Mutating a minibinder against an X8 domain-containing protein

The target, an X8 domain-containing protein from Pentapetalae: MMTKSIGSMLIFLFLYLNAGGHLKFANGTATWCVAKFSASEIELNANIEYACKMLGDCKIIEAGGSCFYPNTPLNHASVVMNQYYAKNGRNDWDCYFSGSALIVITDPSYGNCKYA

The starting minibinder, 93 residues long: NVLEKLSEEDQKALSKFMQFAYYYEQTDEDEDDDVSKADKKEAYRGLPVAMVELGEATEEEAEEEVEGLSKKEKIKLAKKEFKKMKEYMKENQ

This is the structural model for those sequences.
């Protein structure tokens, strides 16, 4: 009887500790990586190319994708730079992009476009 | 998507507007010197686009209203319209 209760508590502690480790960036707030609106289109397009290469696909910002509109480098870069940031663990350095990005604490999602 | 009908120029203006408004949502500051005058001007062009799309004004009315605002008033309006635009796009998928 007591061993069942102890085993359940250890499982909850394990999940809690692992969730706590994964939630350290969400300790009160989640974070996202968005493109600076002052970034040049050259920078934005370079960031898109890099992020899409590292992600392996960028269907979300392609025609028919939920983040295609507004159809601009600024919007597309912001979405995939965040997707890269999220995939790599949301570390500060994953949002560097040569200084063309910023880390934010408010969900930047809009319409059907959900940021990772 | 409700935005696909907008011209390429209007989509660019709206993108700058949305990022600008989002940036100032992240801070409790009024507009600071870190944002260039040219970038502000381009972002402010997106305010009338948002107002027209939301059905709040004609293009001429929206442009006139925005032009008459102080810098602080433009930022305040941008935050207000951005919140509405997010909800509008969610409802009009």
């Amino acid at each position: 009887m007591m061993t069942k209760s102890i085993g359940s508590m250890l499982i909850f502690l394990f999940l809690y500790l692992n969730a706590g480790g994964h939630l350290k960036f969400a300790n009160g707030t989640a974070t996202w990586c968005v493109a600076k609106f002052s970034a040049s289109e050259i920078e934005l397009n370079a960031n898109i190319e890099y992020a899409c290469k590292m992600l392996g696909d960028c269907k979300i910002i392609e025609a028919g994708g939920s983040c295609f509109y507004p159809n601009t480098p600024l919007n597309h870069a912001s979405v995939v730079m965040n997707q890269y940031y999220a995939k790599n663990g949301r570390n500060d350095w994953d949002c560097y992009f040569s200084g063309s990005a910023l880390i934010v604490i408010t969900d930047p999602s809009y319409g059907n476009c959900k940021y990772a | 998507n409700v935005l696909e009908k907008l011209s390429e120029e209007d989509q660019k203006a709206l993108s700058k507007f949305m990022q600008f408004a989002y940036y100032y949502e992240q801070t409790d500051e009024d507009e600071d010197d870190d944002v260039s005058k040219a970038d502000k001007k381009e972002a402010y062009r997106g305010l009338p686009v948002a107002m027209v799309e939301l059905g709040e004004a004609t293009e001429e009315e929206a442009e006139e209203e925005v032009e008459g605002l102080s810098k602080k008033e433009k930022i305040k309006l941008a935050k207000k319209e951005f919140k509405k635009m997010k909800e509008y796009m969610k409802e009009n998928q």

The site on the target took in a loop bearing Phe37, the stretch from Tyr69 to Ser78, and a strand and loop running from Leu102 to Asn112. The binder lay across it mainly with helix 1, assisted by helices 2 and 4 and several loops. Binding was never measured, and every structure and outcome here came from a predictive model. All mutations were in the binder, and each design was made from and compared with the best one so far, called the parent sequence.

Design 1. Lys16His changed a helix 1 lysine that lay against target Leu74. By the model's reckoning, the variant was a weaker binder than the parent sequence. It could not be placed reliably on the target, so its contacts offered no explanation. Histidine, shorter and mostly uncharged, may have been a poor substitute for lysine's flexible, positive arm.

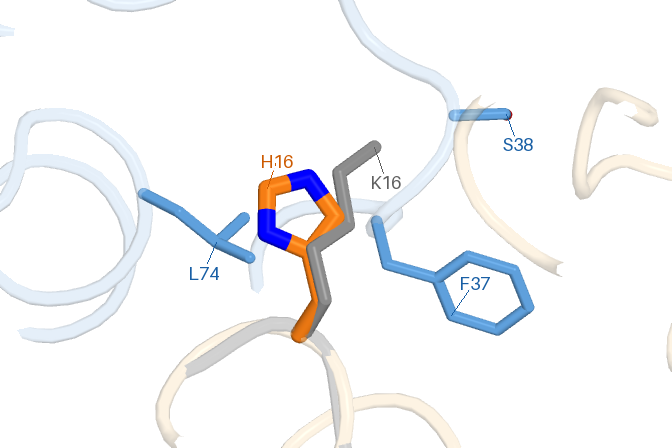
Lys16His overlaid on the parent pose near target Phe37, Ser38 and Leu74, with the old side chain gray, the new one orange and target residues blue. The close-ups each come from a single predicted structure, whose polar contacts are dashed; the text goes by what most predictions agree on, which may be fewer bonds.

Design 2. Asp33Glu/Val35Tyr/Lys40Leu/Lys86Arg combined changes in a loop and in helices 2 and 4. Binder Asp33 and Lys40 had no consistent partner, Val35 touched target Phe37, and Lys86 grazed target Ser109 and Gly111. With these mutations, predicted binding appeared enhanced, and the design became the parent sequence. Glu33 stayed unengaged, Tyr35 added target Ser38, Leu40 settled against target Phe37, and Arg86 hydrogen-bonded to the backbone of target Asp107 and Ser109. Leucine suits an aromatic neighbour and arginine suits backbone carbonyls, but no single mutation could be credited.

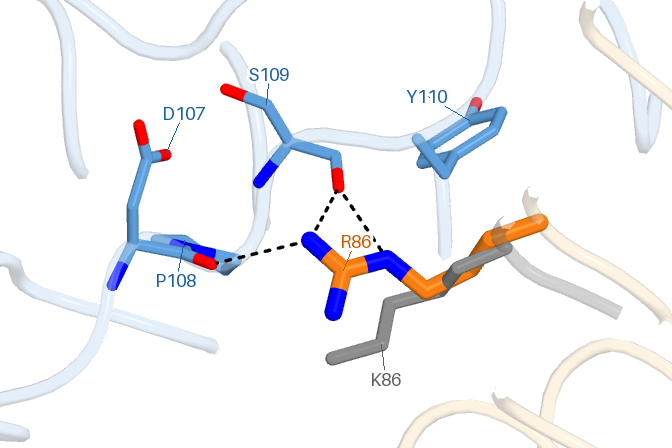
Lys86Arg beside target Asp107, Pro108, Ser109 and Tyr110.

Design 3. Lys16Tyr/Phe20Tyr altered helix 1 residues that rested on target Leu74 and Phe37, respectively. The change sharply decreased the binder's computed affinity. Both tyrosines touched target Phe37, and Tyr16 kept Leu74, but binder Gln19 lost its hydrogen bond to target Ser78, while binder Asp39 and Ala43 came away from target Ser38 and Phe37. The added bulk may have crowded this region.

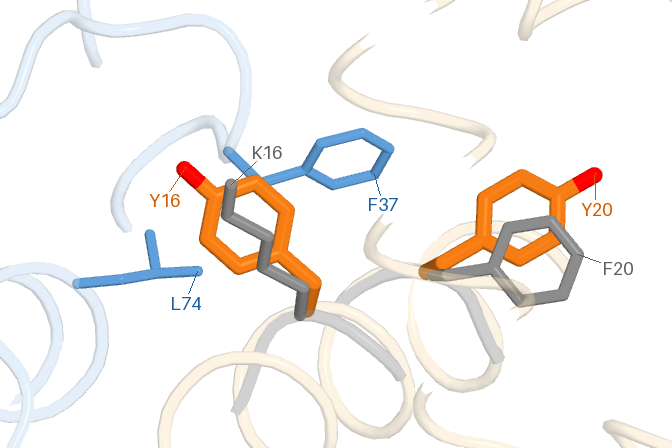
Lys16Tyr/Phe20Tyr near target Phe37 and Leu74, with the old binder overlaid on the new pose.

Design 4. Lys16Gln put a neutral amide in place of the lysine lying on target Leu74. Interaction with the target was predicted to be strongly disfavoured, and no dependable pose emerged. Histidine, tyrosine and glutamine all lack lysine's full positive charge and long aliphatic stem, so either feature might have mattered.

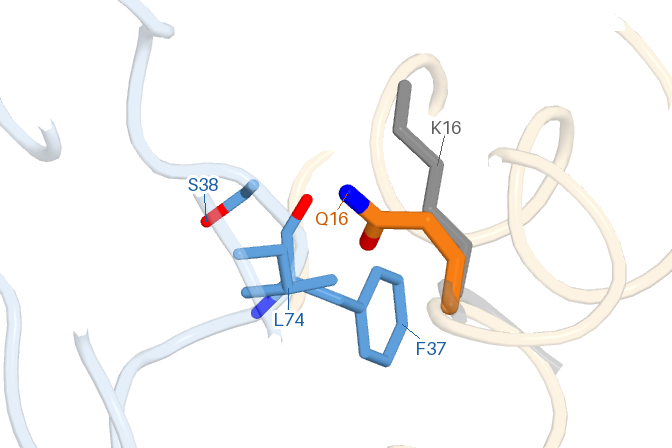
Lys16Gln overlaid on the parent pose near target Phe37, Ser38 and Leu74.

Design 5. Tyr22Leu replaced a helix 1 ring that contacted target Val104, Thr106 and Pro108 and hydrogen-bonded to the Thr106 backbone. The model rated this variant a much stronger binder, and it became the parent sequence. Leu22 retained only target Thr106 and Pro108. However, binder Gln26 gained a hydrogen bond to the backbone of target Ile103, and binder Glu33 formed a salt bridge with target Lys36. Tyrosine had probably been too large for the helix to seat well, despite its own contacts.

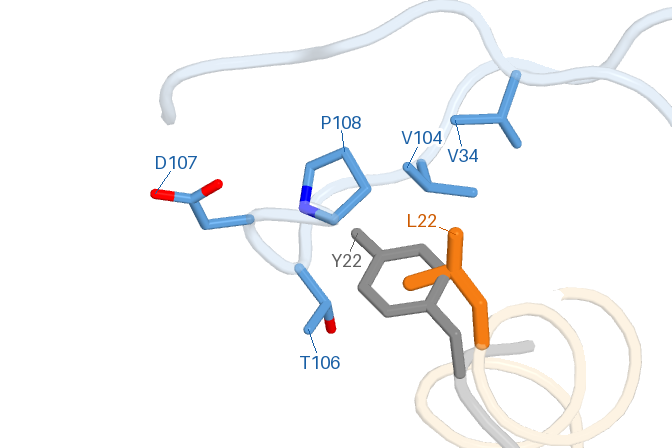
Tyr22Leu among target Val34, Val104, Thr106, Asp107 and Pro108.

Design 6. Arg86His changed the helix 4 arginine that bonded to the backbone of target Asp107 and Ser109 and leaned on Tyr110. In its presence, modelled binding appeared greatly diminished. His86 kept only the bond to Ser109, and gains by binder Lys16 and Tyr23 at target Phe37 did not compensate. Histidine was probably too short to span this target loop.

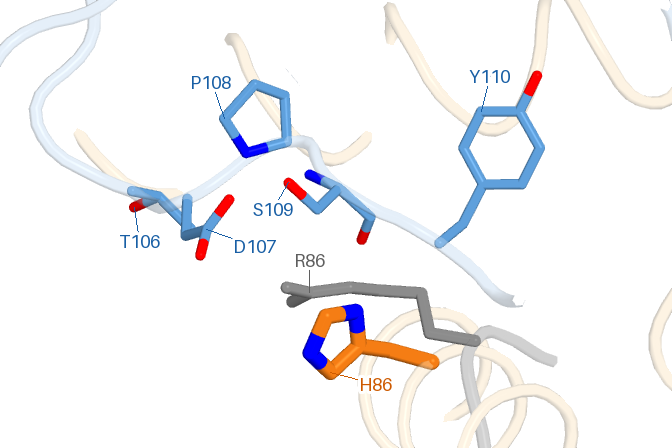
Arg86His beside the target loop from Thr106 to Tyr110.

Design 7. Phe82Tyr added a hydroxyl to a helix 4 residue with no lasting target contact. It left computed affinity essentially unaltered, and the parent sequence was kept. Tyr82 merely brushed target Pro108, apparently too peripheral to matter.

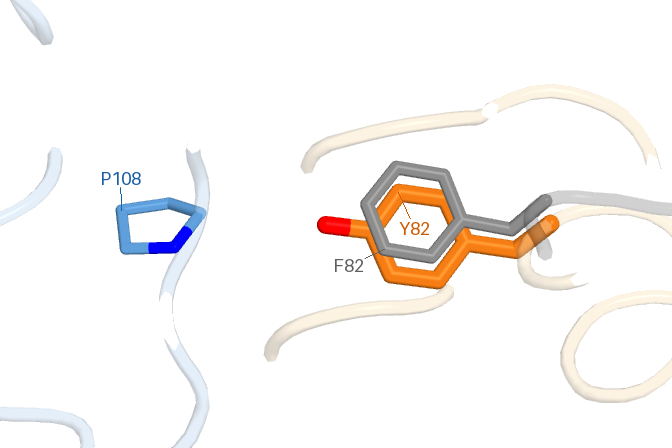
Phe82Tyr near target Pro108.

Design 8. Arg86Lys restored the original residue at the position facing target Asp107, Ser109 and Tyr110. Interaction was predicted to be about unaffected, and arginine stayed. Lys86 gave up the Ser109 bond but held the Asp107 backbone and the Tyr110 ring, both of which histidine had lost. A long, positive side chain seemed sufficient, suggesting that the gain in design 2 owed more to its other mutations.

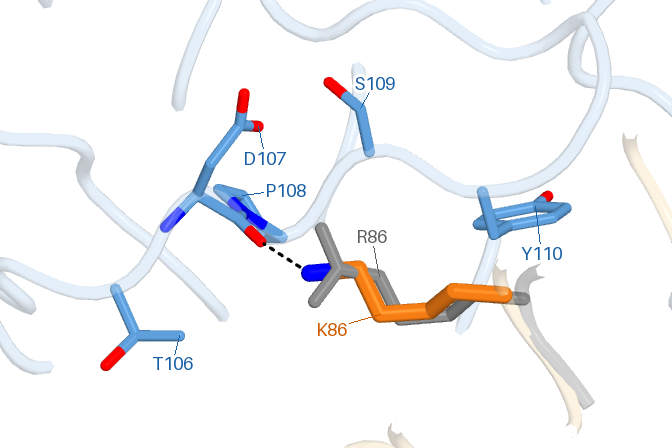
Arg86Lys beside the target loop from Thr106 to Tyr110.

Design 9. Gln11Val/Met18Val changed two helix 1 residues. Gln11 had touched target Pro70 and bonded to the Asn71 backbone, while Met18 lay on target Tyr110. By the model's reckoning, the variant was a far weaker binder, with no trustworthy pose. Valine is short, has no side-chain hydrogen bonding and is a poor helix former, so either mutation could have been responsible.

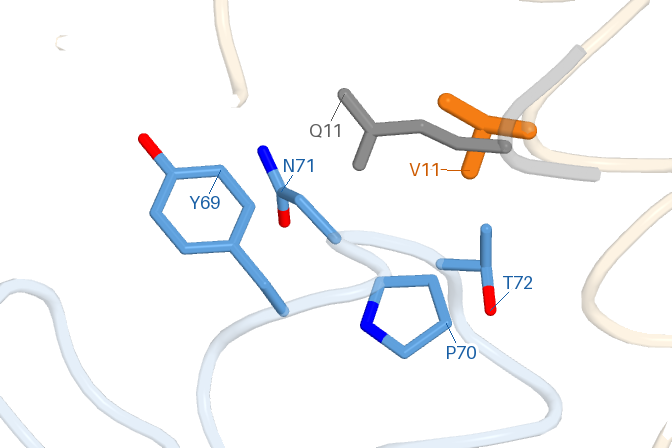
Gln11Val overlaid on the parent pose near target Tyr69, Pro70, Asn71 and Thr72.

Design 10. Tyr35Val/Met89Leu reverted the loop residue touching target Phe37 and Ser38 and changed a helix 4 residue on target Tyr110. Predicted binding appeared enhanced, and this became the parent sequence. Val35 kept Phe37, and Leu89 kept Tyr110. Binder Glu4 and Lys16 gained hydrogen bonds to target Tyr69 and the Phe37 backbone, respectively, and binder Tyr23 reached target Lys36, although the bond and salt bridge acquired in design 5 disappeared. Compact hydrophobic side chains may have fitted better, but their separate effects were unresolved.

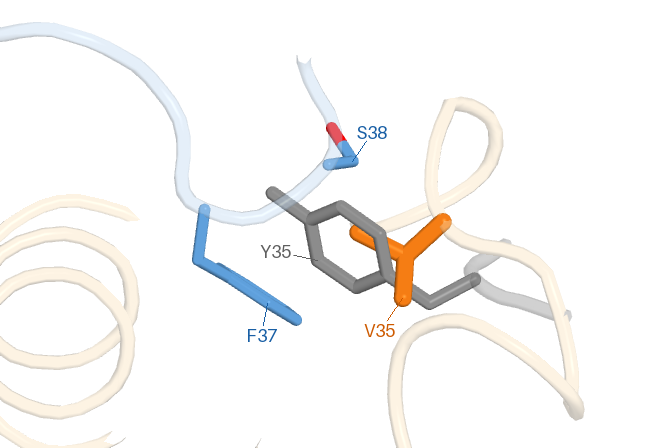
Tyr35Val beside target Phe37 and Ser38.

Design 11. Gln11Arg/Leu22Lys placed positive charges in helix 1, where Gln11 met target Pro70 and Asn71 and Leu22 met target Pro108. The pair greatly decreased computed affinity, and the model found no convincing pose. Lysine may have been costly to bury near the proline, or arginine may have failed to replace glutamine's backbone bond.

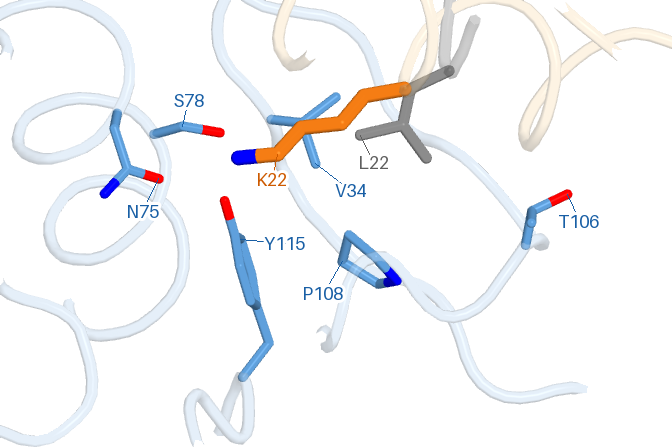
Leu22Lys overlaid on the parent pose near target Val34, Asn75, Ser78, Thr106, Pro108 and Tyr115.

Design 12. Gln19Val/Phe20Leu altered the middle of helix 1, where both residues touched target Phe37. Gln19 also lay on target Leu74 and hydrogen-bonded to Ser78 and the Ala35 backbone. Interaction was predicted to be heavily disfavoured. The new residues kept the hydrophobic contacts, but Val19 made no hydrogen bonds, and binder Tyr24 left target Phe37. Losing the polar anchor was a plausible cause, though the smaller Leu20 may have contributed.

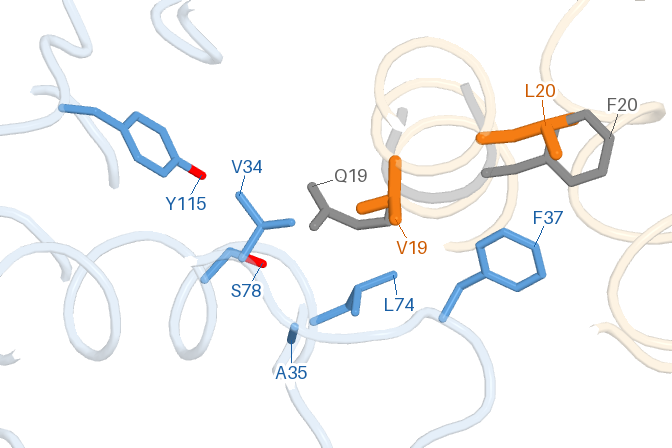
Gln19Val/Phe20Leu among target Val34, Ala35, Phe37, Leu74, Ser78 and Tyr115.

Design 13. Tyr23Ala/Ala43Lys changed a helix 1 ring touching target Lys36, Phe37 and Leu102, and a helix 2 alanine against target Phe37. The model judged the variant a much weaker binder and could not position it with confidence. Removing a ring and inserting a long, charged chain could each have spoiled the nonpolar enclosure of Phe37.

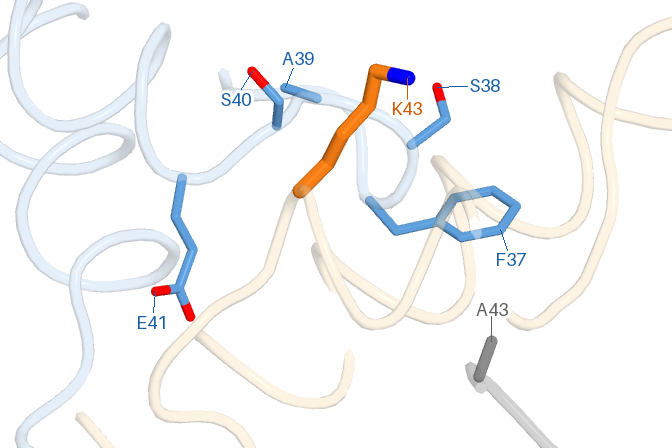
Ala43Lys overlaid on the parent pose near the target segment from Phe37 to Glu41.

Design 14. Met18Ile/Gln19Arg/Phe20His/Arg86Ala involved both sides of the site. Binder Met18 and Arg86 had shared target Tyr110, with Arg86 also bonding to that loop's backbone, while Gln19 and Phe20 flanked target Phe37. Modelled binding appeared severely diminished. His20 stayed on Phe37, and Arg19 bonded to target Asn75, Ser78 and Tyr115 but not Ala35. Ile18 lost steady contact, and Ala86 only skimmed target Ser109. The new hydrogen bonds probably could not offset the loosened hold on the Tyr110 loop.

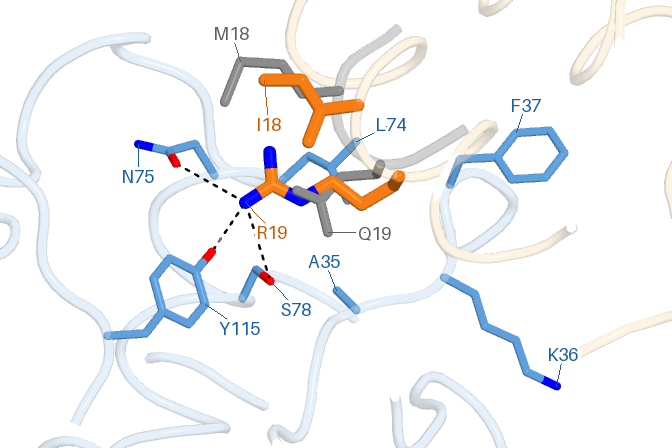
Gln19Arg/Met18Ile with target Ala35, Lys36, Phe37, Leu74, Asn75, Ser78 and Tyr115.

Design 15. Asn1Asp/Gln19Trp/Val35Leu/Gln93Ser changed the glutamine bonded to target Ala35 and Ser78, along with loop residues 1, 35 and 93, which touched target Tyr69, Phe37 and Asn112, respectively. The combination markedly decreased computed affinity. Asp1 stayed on Tyr69, and Trp19 kept the Ala35 bond and spread onto target Lys36 and Leu102, but lost Ser78. Leu35 and Ser93 hardly reached their partners. Extra hydrophobic surface apparently did not make up for the lost bonds, though the blame could not be divided.

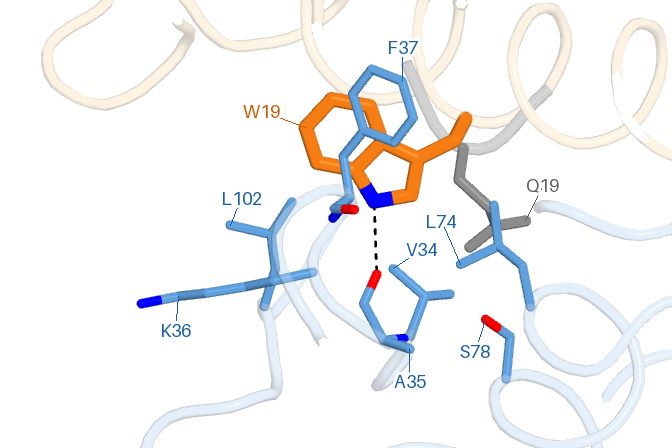
Gln19Trp among target Val34, Ala35, Lys36, Phe37, Leu74, Ser78 and Leu102.

Design 16. Leu22Ala/Tyr23Leu shortened helix 1 residues that touched target Pro108 and target Lys36, Phe37 and Leu102, respectively. Interaction was expected to be strongly disfavoured. Ala22 still met Pro108, but Leu23 exchanged all of tyrosine's partners for target Val104, and binder Tyr24 lost target Phe37. Together with design 13, this suggested a need for the ring at position 23, although neither design isolated it.

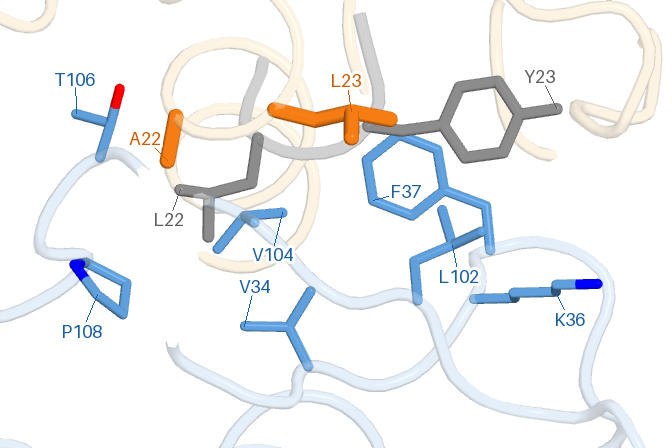
Leu22Ala/Tyr23Leu among target Val34, Lys36, Phe37, Leu102, Val104, Thr106 and Pro108.

Design 17. Gln26Met replaced a helix 1 amide that lay on target Leu102 and Val104 and bonded to the Ile105 backbone. By the model's reckoning, the variant was about as good a binder as the parent sequence, which was retained. Met26 rested on all of these residues without the hydrogen bond. On this hydrophobic strand, added packing seemed to balance the loss.

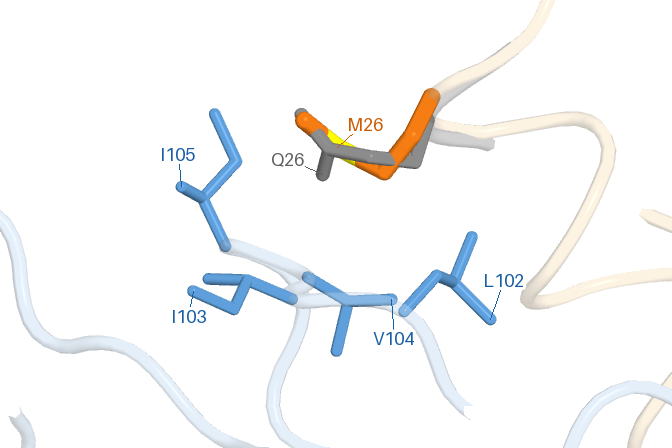
Gln26Met against target Leu102, Ile103, Val104 and Ile105.

Design 18. Glu4Arg/Leu22Asn changed a loop residue hydrogen-bonded to target Tyr69 and the leucine on target Pro108. Predicted binding appeared largely unaffected, and neither mutation was adopted. Arg4 lay on Tyr69 without the bond, while Asn22 only lightly touched its surroundings. Binder Gln19 lost its bond to target Ala35, and binder Arg86 gained a backbone bond with target Gly111. Unless the mutations offset each other, modest size mattered more than hydrophobicity at position 22.

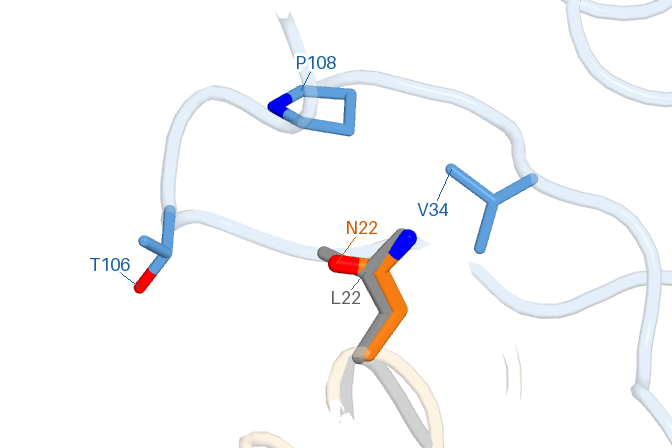
Leu22Asn near target Val34, Thr106 and Pro108.

Design 19. Lys12Phe/Gln93Ile replaced a helix 1 lysine that grazed target Glu41 and Thr72 and the terminal glutamine bonded to target Asn112. The change steeply decreased computed affinity. The pose shifted, with binder Phe12 on target Phe14 and binder Ile93 just reaching target Lys4, both outside the original site. Exposed hydrophobic groups may have encouraged a competing arrangement.

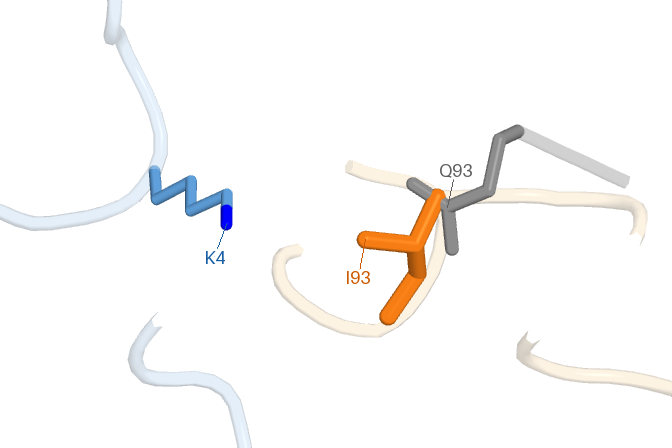
Gln93Ile near target Lys4, with the old binder overlaid on the new pose.

The best overall was design 10, which carried Tyr22Leu/Asp33Glu/Lys40Leu/Lys86Arg/Met89Leu and had a confidently modelled interface. It was predicted to bind far better than the starting design.

Its sequence: NVLEKLSEEDQKALSKFMQFALYYEQTDEDEDEDVSKADLKEAYRGLPVAMVELGEATEEEAEEEVEGLSKKEKIKLAKKEFKKMREYLKENQ

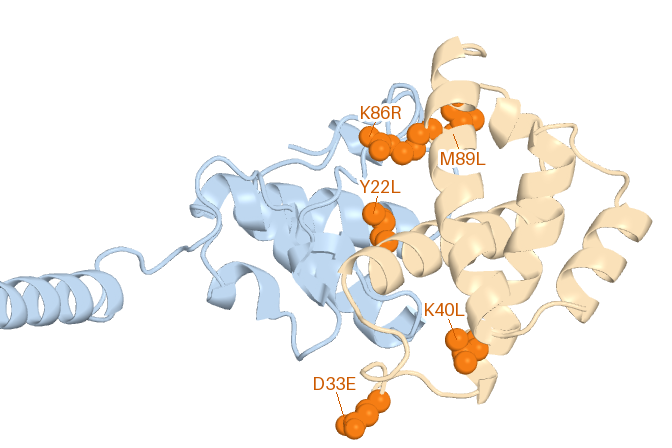
The final complex, with the target pale blue, the binder pale orange and side chains that differ from the start as orange spheres.

The predictions favoured enclosing target Phe37 with aromatic rings at binder positions 20, 23 and 24 and compact hydrophobic side chains at 35, 40 and 43. Nearby, they favoured lysine at binder position 16 and glutamine at 19, which could bond to both target Ala35 and Ser78. The target's Tyr110 loop was best served by arginine or lysine at binder position 86, supported by Met18 and Leu89. Binder position 22 called for a medium-sized side chain, with leucine in place of tyrosine giving the clearest single gain, while 26 accepted glutamine or methionine. Polar Gln11 and Gln93 secured the edges at target Asn71 and Asn112.

The predictions argued against replacing binder Lys16, shortening residue 86 or putting tyrosine at 22. Less certainly, because these mutations came in combinations, they also argued against replacing Gln11, Gln19 or Tyr23, placing lysine at 22 or 43, and adding hydrophobic groups at 12 and 93.